Biochemist: The binder covers a patch of helices and an adjoining loop on our target, a bacterial four helix bundle protein.

The target sequence is: MMDEKDNLIVAKSYQFALMIIELYKFLSDNKREYVLSKQLLRSGTSIGANVDEAQAAISKKDFVSKMSIASKEARESKYWLLLLKDSGYIDNNKSKVKVLLHEIDSIIKILTSIVKTGQNNGK

The starting minibinder, 69 residues long, is: SKKEEIENSLPEDEREIFRKVLEVAEKYGLLGKVDADIAYKVFDNLMFVSDAGDEEFILSVIKQAIKNQ

A model of the two together, with the target as the first chain:
């Protein structure tokens, strides 16, 4: 079962993963930063992977479980982005960083809403 | 030109960075290896970082983009 919110998060999480891969390549190639950026790569691509698994969920409980994992990964991804920003590896005054931070906040908000809705309906 | 079209499509504050990419490429004899696509990719990567005006850093990003072709 797919609704407007599910369609939106599928697309947003996939596009976010592509942006994170691009950032990882930049940091590794041009800043020799492999440690924080690798953590971000794992968590940032895991959001979409769990959202994708949720589309094949066998129950509402399974769906909410997968979306909850995606929500956790999204919050972790934001943490890594903030560390990269605050340690000087990326700059929030630049357009691509603004987009990344905006998109992760949007993804967190959408996933929080999906999980809350699913928990309430499942009670 | 395609480079001019790209430059004119950018917000004013970003145009200066794009022009700097072309200026650095020219200064170091790399302009012949930096077509519009490579120039844009270098510019786009600089939109992650505060070092966007640092000539040495810009040069390193140009060289990496040429290498990645």

What does that surface offer?

Structural biologist: It mixes hydrophobic side chains, such as Leu23 and Phe26, with charged ones, including Glu22, Asp29, Lys31, Asp91 and Lys96. All structures and outcomes here come from comparing computed models, not from measurement.

Biochemist: True or false: D44E strengthens predicted binding.

Structural biologist: False; it is essentially unchanged. Asp44, in the binder's third helix, forms a salt bridge with target Lys96 while sitting near the like charge of target Glu22. The longer glutamate keeps both relationships, though it no longer rests against the lysine. The starting design remains the current lead.

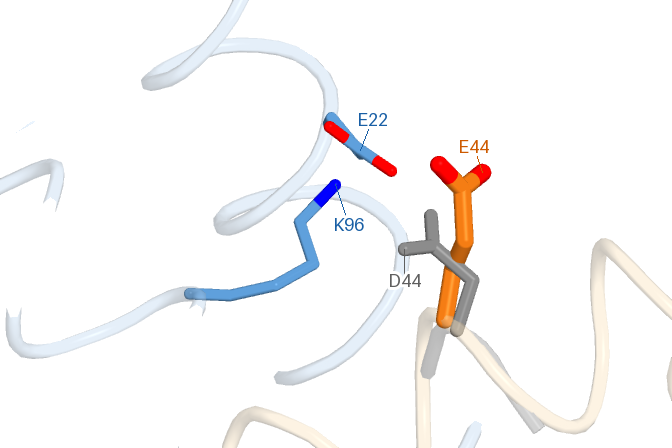
D44E beside target Glu22 and Lys96, with the old side chain gray, the new one orange and target residues blue. The close-ups each come from a single predicted structure, whose polar contacts are dashed; the text follows the consensus of the predictions, so the two can differ.

Biochemist: Does N45D+F48W impair binding in the model?

Structural biologist: No, predicted binding improves, and this candidate becomes the current lead. In the binder's third helix, Phe48 touches target Leu23, Phe26 and Lys96. Tryptophan also reaches target Glu22, Val97 and Leu100, and keeps the backbone hydrogen bond to target Asp91. Binder residue 45 stays against target Phe26, while binder Met47 loses a backbone hydrogen bond to target Lys96. The larger ring probably fills the hydrophobic patch better, but either mutation could contribute.

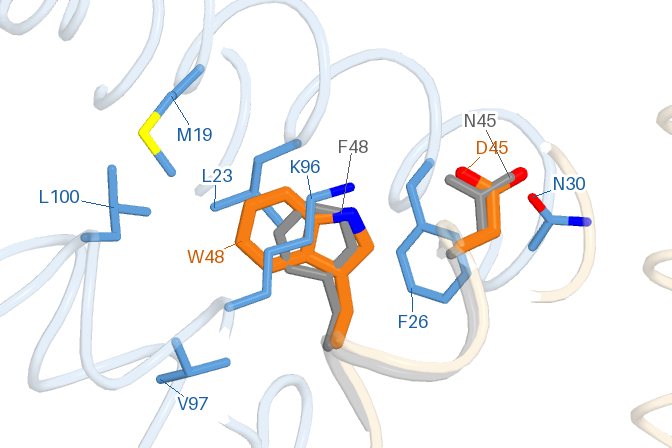
N45D+F48W among target residues including Leu23, Phe26, Lys96, Val97 and Leu100.

Biochemist: Quick sanity check on D45V: gain, loss, or wash?

Structural biologist: A large predicted loss. Binder Asp45 lies against target Phe26, but with valine the binder cannot be placed reliably, so there are no new contacts to read. Asparagine and aspartate both fit here, suggesting that a small polar residue suits this helical position better than a beta-branched hydrophobic one.

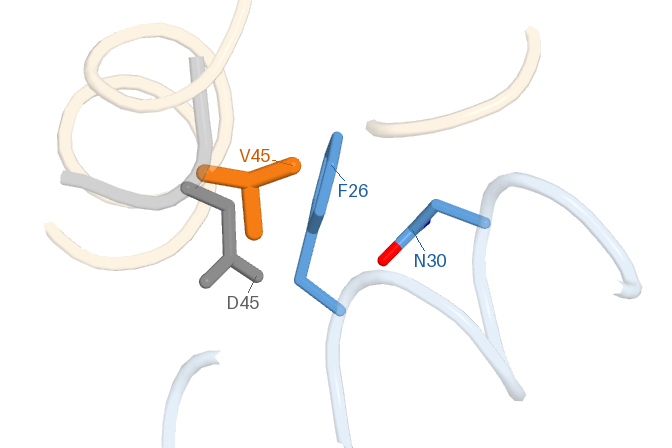
D45V with target Phe26 and Asn30.

Biochemist: Does the R15K+D51E candidate show enhanced affinity over the current lead?

Structural biologist: Yes, predicted affinity is enhanced, and both mutations carry forward. Position 15, in the binder's second helix, has no lasting contact with the target either way. In the binder's loop, Glu51 keeps the salt bridge that aspartate makes to target Lys31. Binder Trp48 loses touch with target Glu22, and binder Phe57 with target Asn30. Glutamate's reach may suit the bridge better, though the contacts don't establish that.

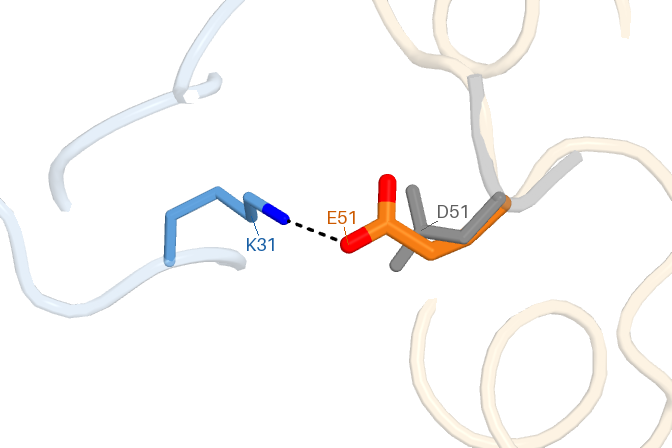
D51E with target Lys31.

Biochemist: True or false: W48F+E51D tightens modelled binding.

Structural biologist: False; it is predicted to get much weaker. Back as phenylalanine, binder residue 48 gives up target Val97 and Leu100, and binder Asp51 fails to hold target Lys31, although it does so in the starting design. Binder Met47 regains its backbone bond to target Lys96, and binder Phe57 its contact with target Asn30, apparently without compensating. Either shortened side chain could be responsible.

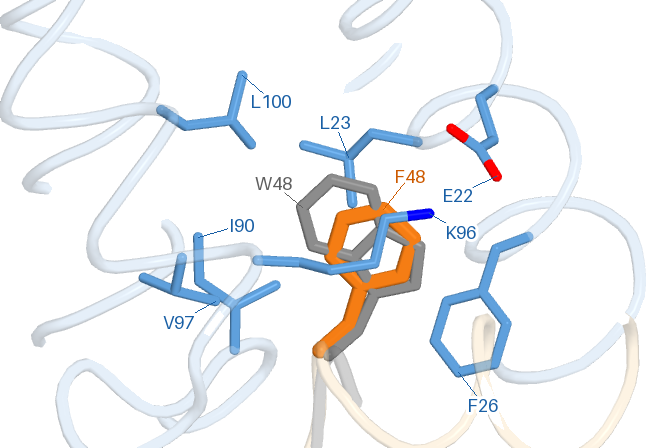
W48F among target residues including Leu23, Phe26, Lys96, Val97 and Leu100.

Biochemist: Does K2E+D37A impair binding?

Structural biologist: No; predicted binding is left intact, and the current lead stays. These positions, in the binder's first and third helices, make no persistent contact with the target before or after, which is probably why changing their charges matters so little.

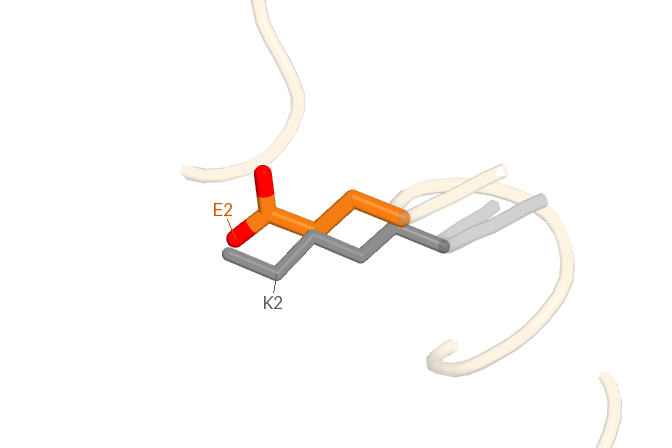
K2E, with no target residue close enough to draw.

Biochemist: Is M47I+W48Q a gain, a loss, or a wash?

Structural biologist: A loss, and the prediction makes it a large one. In the current lead, Met47 leans on target Lys96 and Trp48 covers the hydrophobic patch. The candidate has no dependable bound arrangement. Polar glutamine is presumably a poor substitute for a broad aromatic ring, though the branched isoleucine may also disturb the helix.

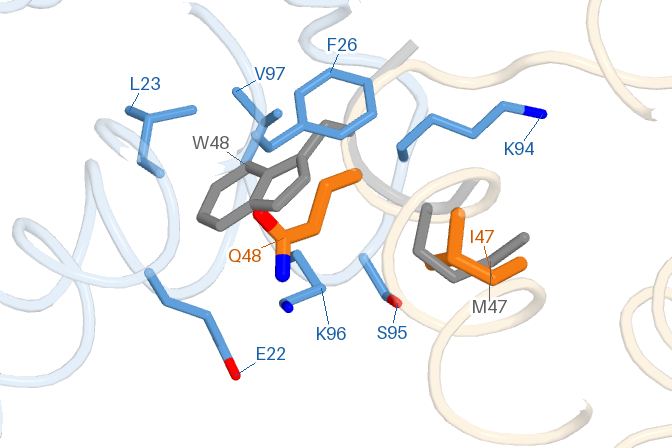
M47I+W48Q laid onto the current lead's pose, with target residues including Leu23, Phe26, Lys94 and Lys96.

Biochemist: Does L22I enhance affinity over the current lead?

Structural biologist: No, expected affinity is comparable, so it isn't kept. Binder Leu22 belongs to the second helix, and neither it nor the similarly hydrophobic isoleucine consistently meets the target.

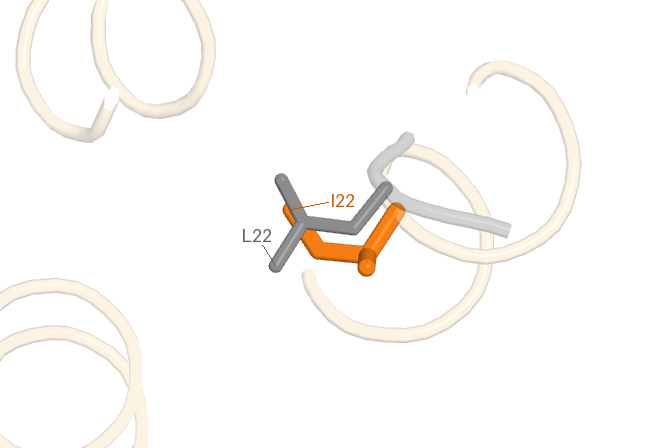
L22I in the binder, with no target residue near enough to show.

Biochemist: True or false: I17W+F57Q strengthens binding to the target.

Structural biologist: False; modelled binding gets far weaker. Residue 17, in the binder's second helix, only grazes target Lys94 in either form. Phe57, in its fourth helix, lies against target Phe26 and Lys31, whereas glutamine offers just a hydrogen bond to that lysine. Binder Glu51 also loses its salt bridge there, while binder Ser50 gains a backbone hydrogen bond to target Asp91. The new bonds likely can't replace the aromatic packing and the bridge, though the added tryptophan may share the blame.

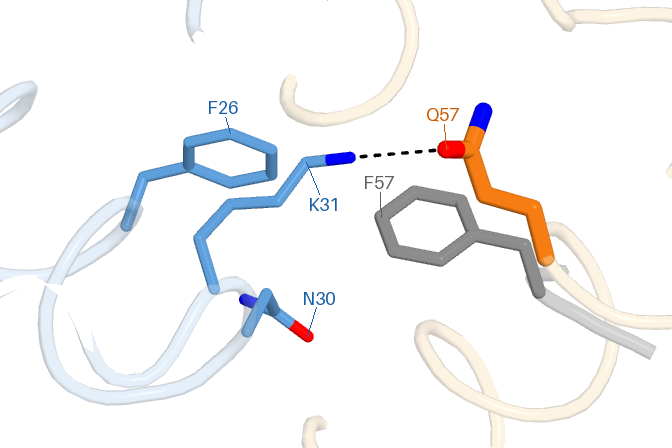
F57Q with target Phe26, Asn30 and Lys31.

Biochemist: Does V61S+Q64S impair binding?

Structural biologist: Yes, predicted binding is severely impaired. On the binder's fourth helix, Val61 brushes target Asn30, and Gln64 rests on target Asp29 and Asn30. With both serines, the binder's placement is too uncertain to interpret. Serine is short and favors helices only weakly, so lost coverage or a less stable helix could explain it.

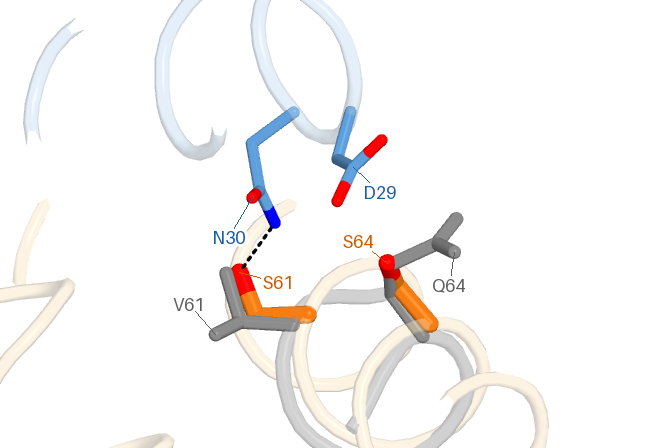
V61S+Q64S with target Asp29 and Asn30.

Biochemist: Quick check on D45V+W48Y: gain, loss, or wash?

Structural biologist: A large computed loss. Binder Asp45 and Trp48 both meet target Phe26 in the current lead, and replacing them yields no trustworthy complex. Since D45V alone is already very damaging in an earlier candidate, this says little about tyrosine itself.

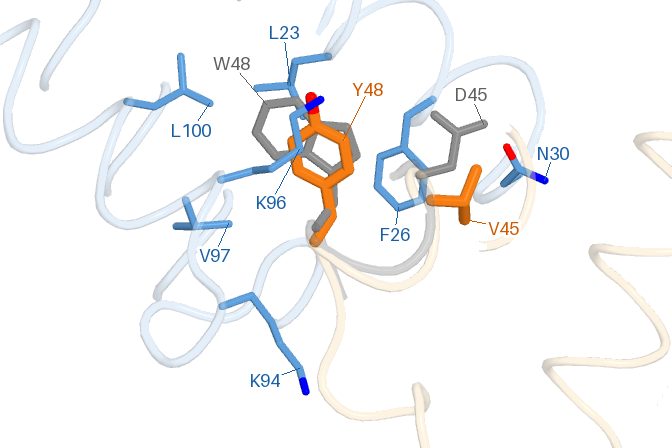
D45V+W48Y with target residues including Leu23, Phe26, Val97 and Leu100.

Biochemist: Does the I38L candidate show higher affinity than the current lead?

Structural biologist: Yes, it is predicted to be higher, and this becomes the current lead. Position 38, in the binder's third helix, has no stable contact with the target as either residue, but binder Met47 now reaches target Lys94. Leucine generally suits helices better than isoleucine, so it may act indirectly, by settling the helix that carries Met47 and Trp48.

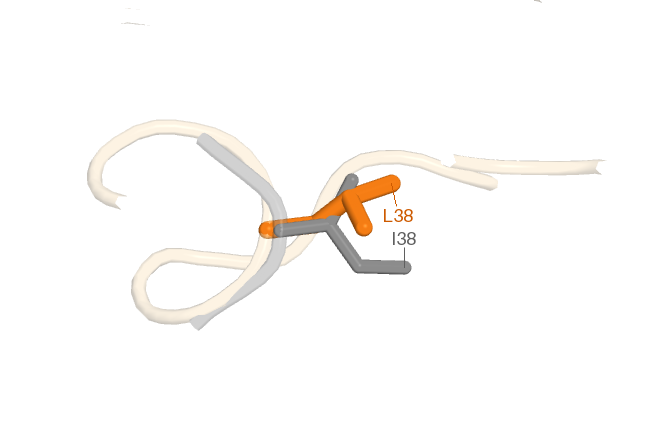
I38L, with no target residue within drawing range.

Biochemist: True or false: Q64I strengthens binding.

Structural biologist: False; computed binding hardly changes, and the binder keeps Gln64. Isoleucine lies against target Asp29 and Asn30 just as glutamine does, suggesting that bulk matters more here than the amide group.

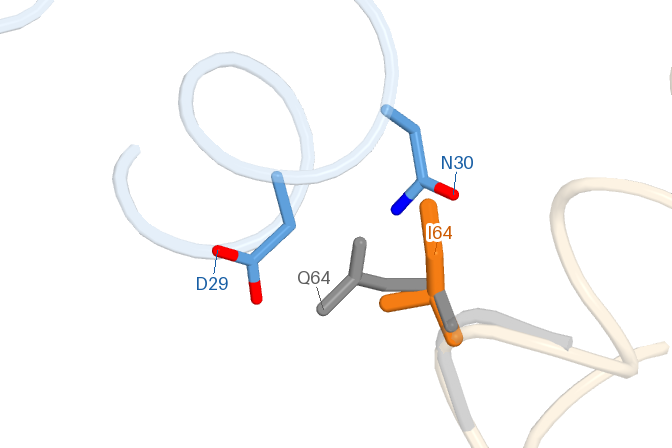
Q64I with target Asp29 and Asn30.

Biochemist: Does L22I+F43Y weaken binding?

Structural biologist: No; it is expected to stay about the same, and neither mutation is kept. Binder residue 22 again has no regular target contact. Nor does binder residue 43, in the third helix, with or without tyrosine's hydroxyl.

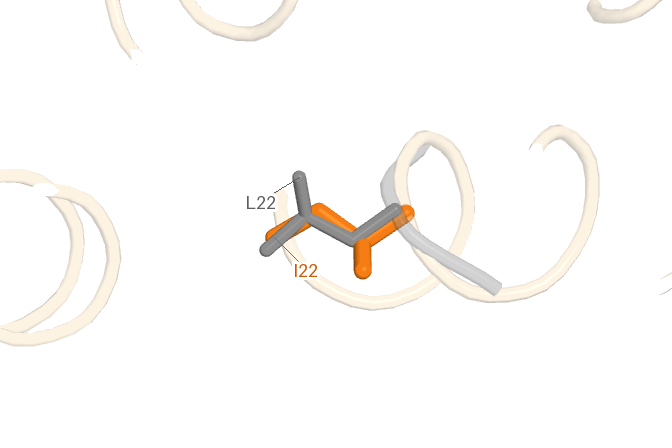
The binder's L22I mutation, with no target residue close enough to appear.

Biochemist: And K3I+L22I: gain, loss, or wash?

Structural biologist: A predicted wash, so the current lead stands. K3I removes a charge from the binder's first helix, but neither mutated position engages the target before or after, which fits the lack of effect.

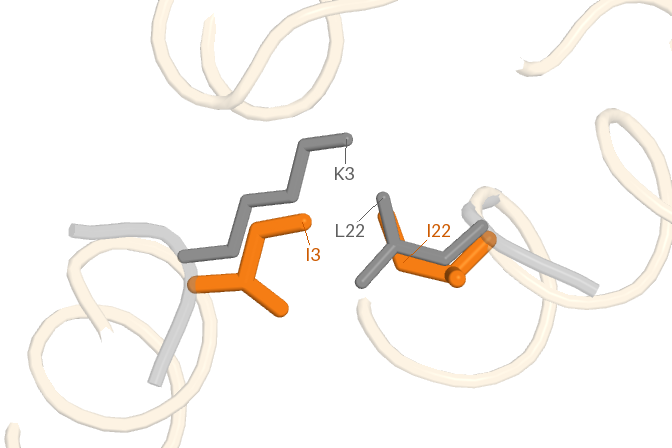
K3I+L22I, with no target residue near enough to draw.

Biochemist: Does S50I+N68R show enhanced affinity over the current lead?

Structural biologist: No, modelled affinity is greatly diminished. Binder loop residue 50 touches target Asp91 as either serine or isoleucine. In the binder's fourth helix, Arg68 turns asparagine's hydrogen bond with target Asp29 into a salt bridge, and Phe57 and Val61 settle against target Asn30. Those contacts look favorable and don't explain the loss. One possibility is that a bulky hydrophobic group is costly beside charged Asp91.

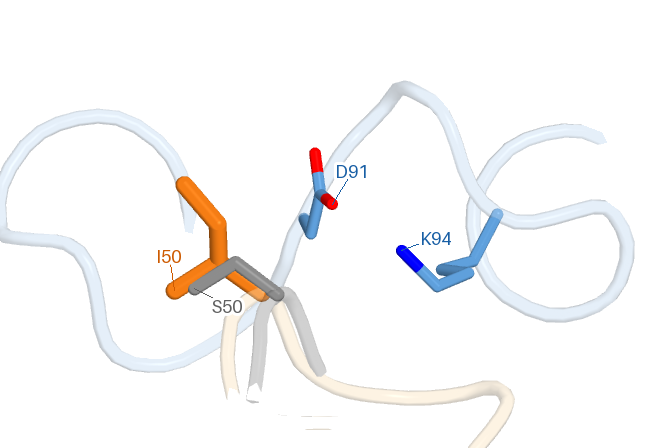
S50I with target Asp91 and Lys94.

Biochemist: True or false: D44E+F57E improves binding.

Structural biologist: False; predicted binding weakens sharply. Binder Glu57 trades the ring's contacts with target Phe26 and Lys31 for a salt bridge to that lysine, while binder Glu51 loses its own. Binder Glu44 has a backbone hydrogen bond to target Lys96 in place of the bridge and packing. Binder Met47 leaves target Lys94, though binder Trp48 regains target Glu22. D44E alone is neutral in the starting design, so suspicion falls mainly on losing the ring.

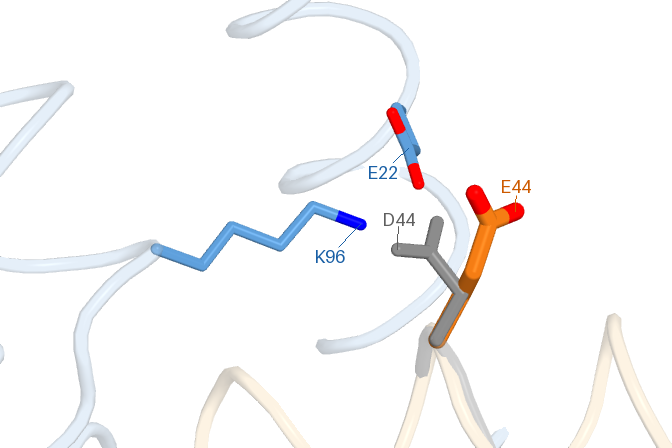
D44E with target Glu22 and Lys96.

Biochemist: Does E14R+D44Q impair binding?

Structural biologist: Yes, the predicted impairment is large. Residue 14, in the binder's second helix, hydrogen bonds to target Ser95 with either charge. Neutral Gln44 on the binder removes the like-charge pairing with target Glu22, but exchanges the salt bridge and packing at target Lys96 for a backbone hydrogen bond. Binder Met47 also loses target Lys94. Both mutations make the binder more positive near those lysines, which plausibly hurts, but their shares can't be separated.

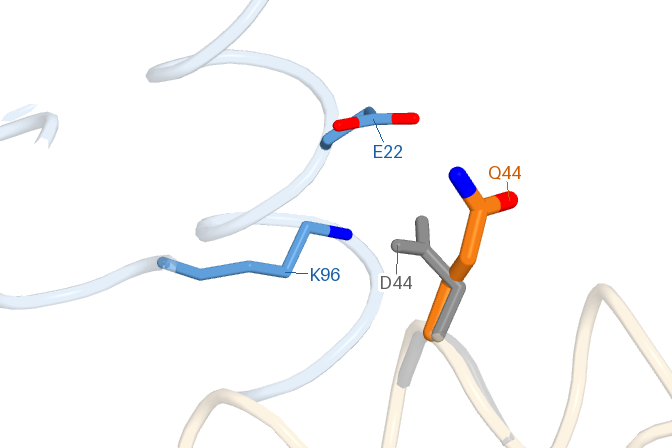
D44Q with target Glu22 and Lys96.

Biochemist: Which design comes out best overall?

Structural biologist: The one carrying R15K+I38L+N45D+F48W+D51E. It is predicted to bind far better than the start, and its interface is modelled with confidence.

Its sequence is: SKKEEIENSLPEDEKEIFRKVLEVAEKYGLLGKVDADLAYKVFDDLMWVSEAGDEEFILSVIKQAIKNQ

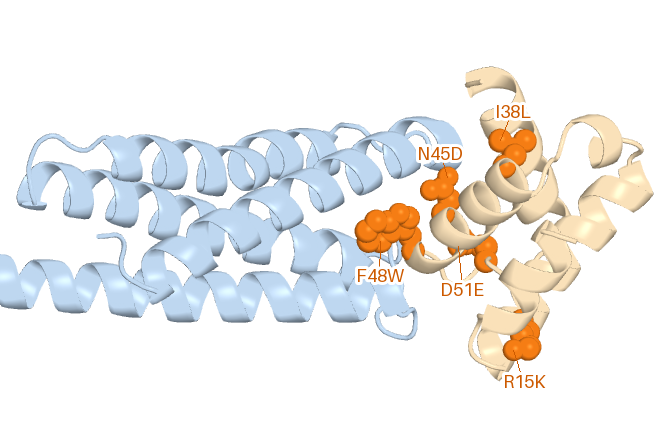
The whole final complex, with the target pale blue, the binder pale orange and side chains that differ from the start as orange spheres.

Biochemist: So what does this target want from a binder?

Structural biologist: The predictions favor an aromatic center, with binder Trp48 spanning target Leu23, Phe26, Lys96, Val97 and Leu100, and binder Phe57 against target Phe26 and Lys31. Around it they favor acids facing the target's lysines: aspartate or glutamate at binder position 44 for Lys96, and glutamate at 51 for Lys31. They also favor small polar residues at binder positions 45 and 50, some bulk at 64, and leucine at 38, which may help Met47 lie against target Lys94 as well as Lys96.

They disfavor valine at binder position 45. With less certainty, because the mutations come in pairs, they also argue against shrinking the ring at 48, making 57 polar, putting serines at 61 and 64, removing the acids at 14 and 44, or combining isoleucine at 50 with arginine at 68. On this surface, a new hydrogen bond or salt bridge appears to be a poor trade for aromatic packing.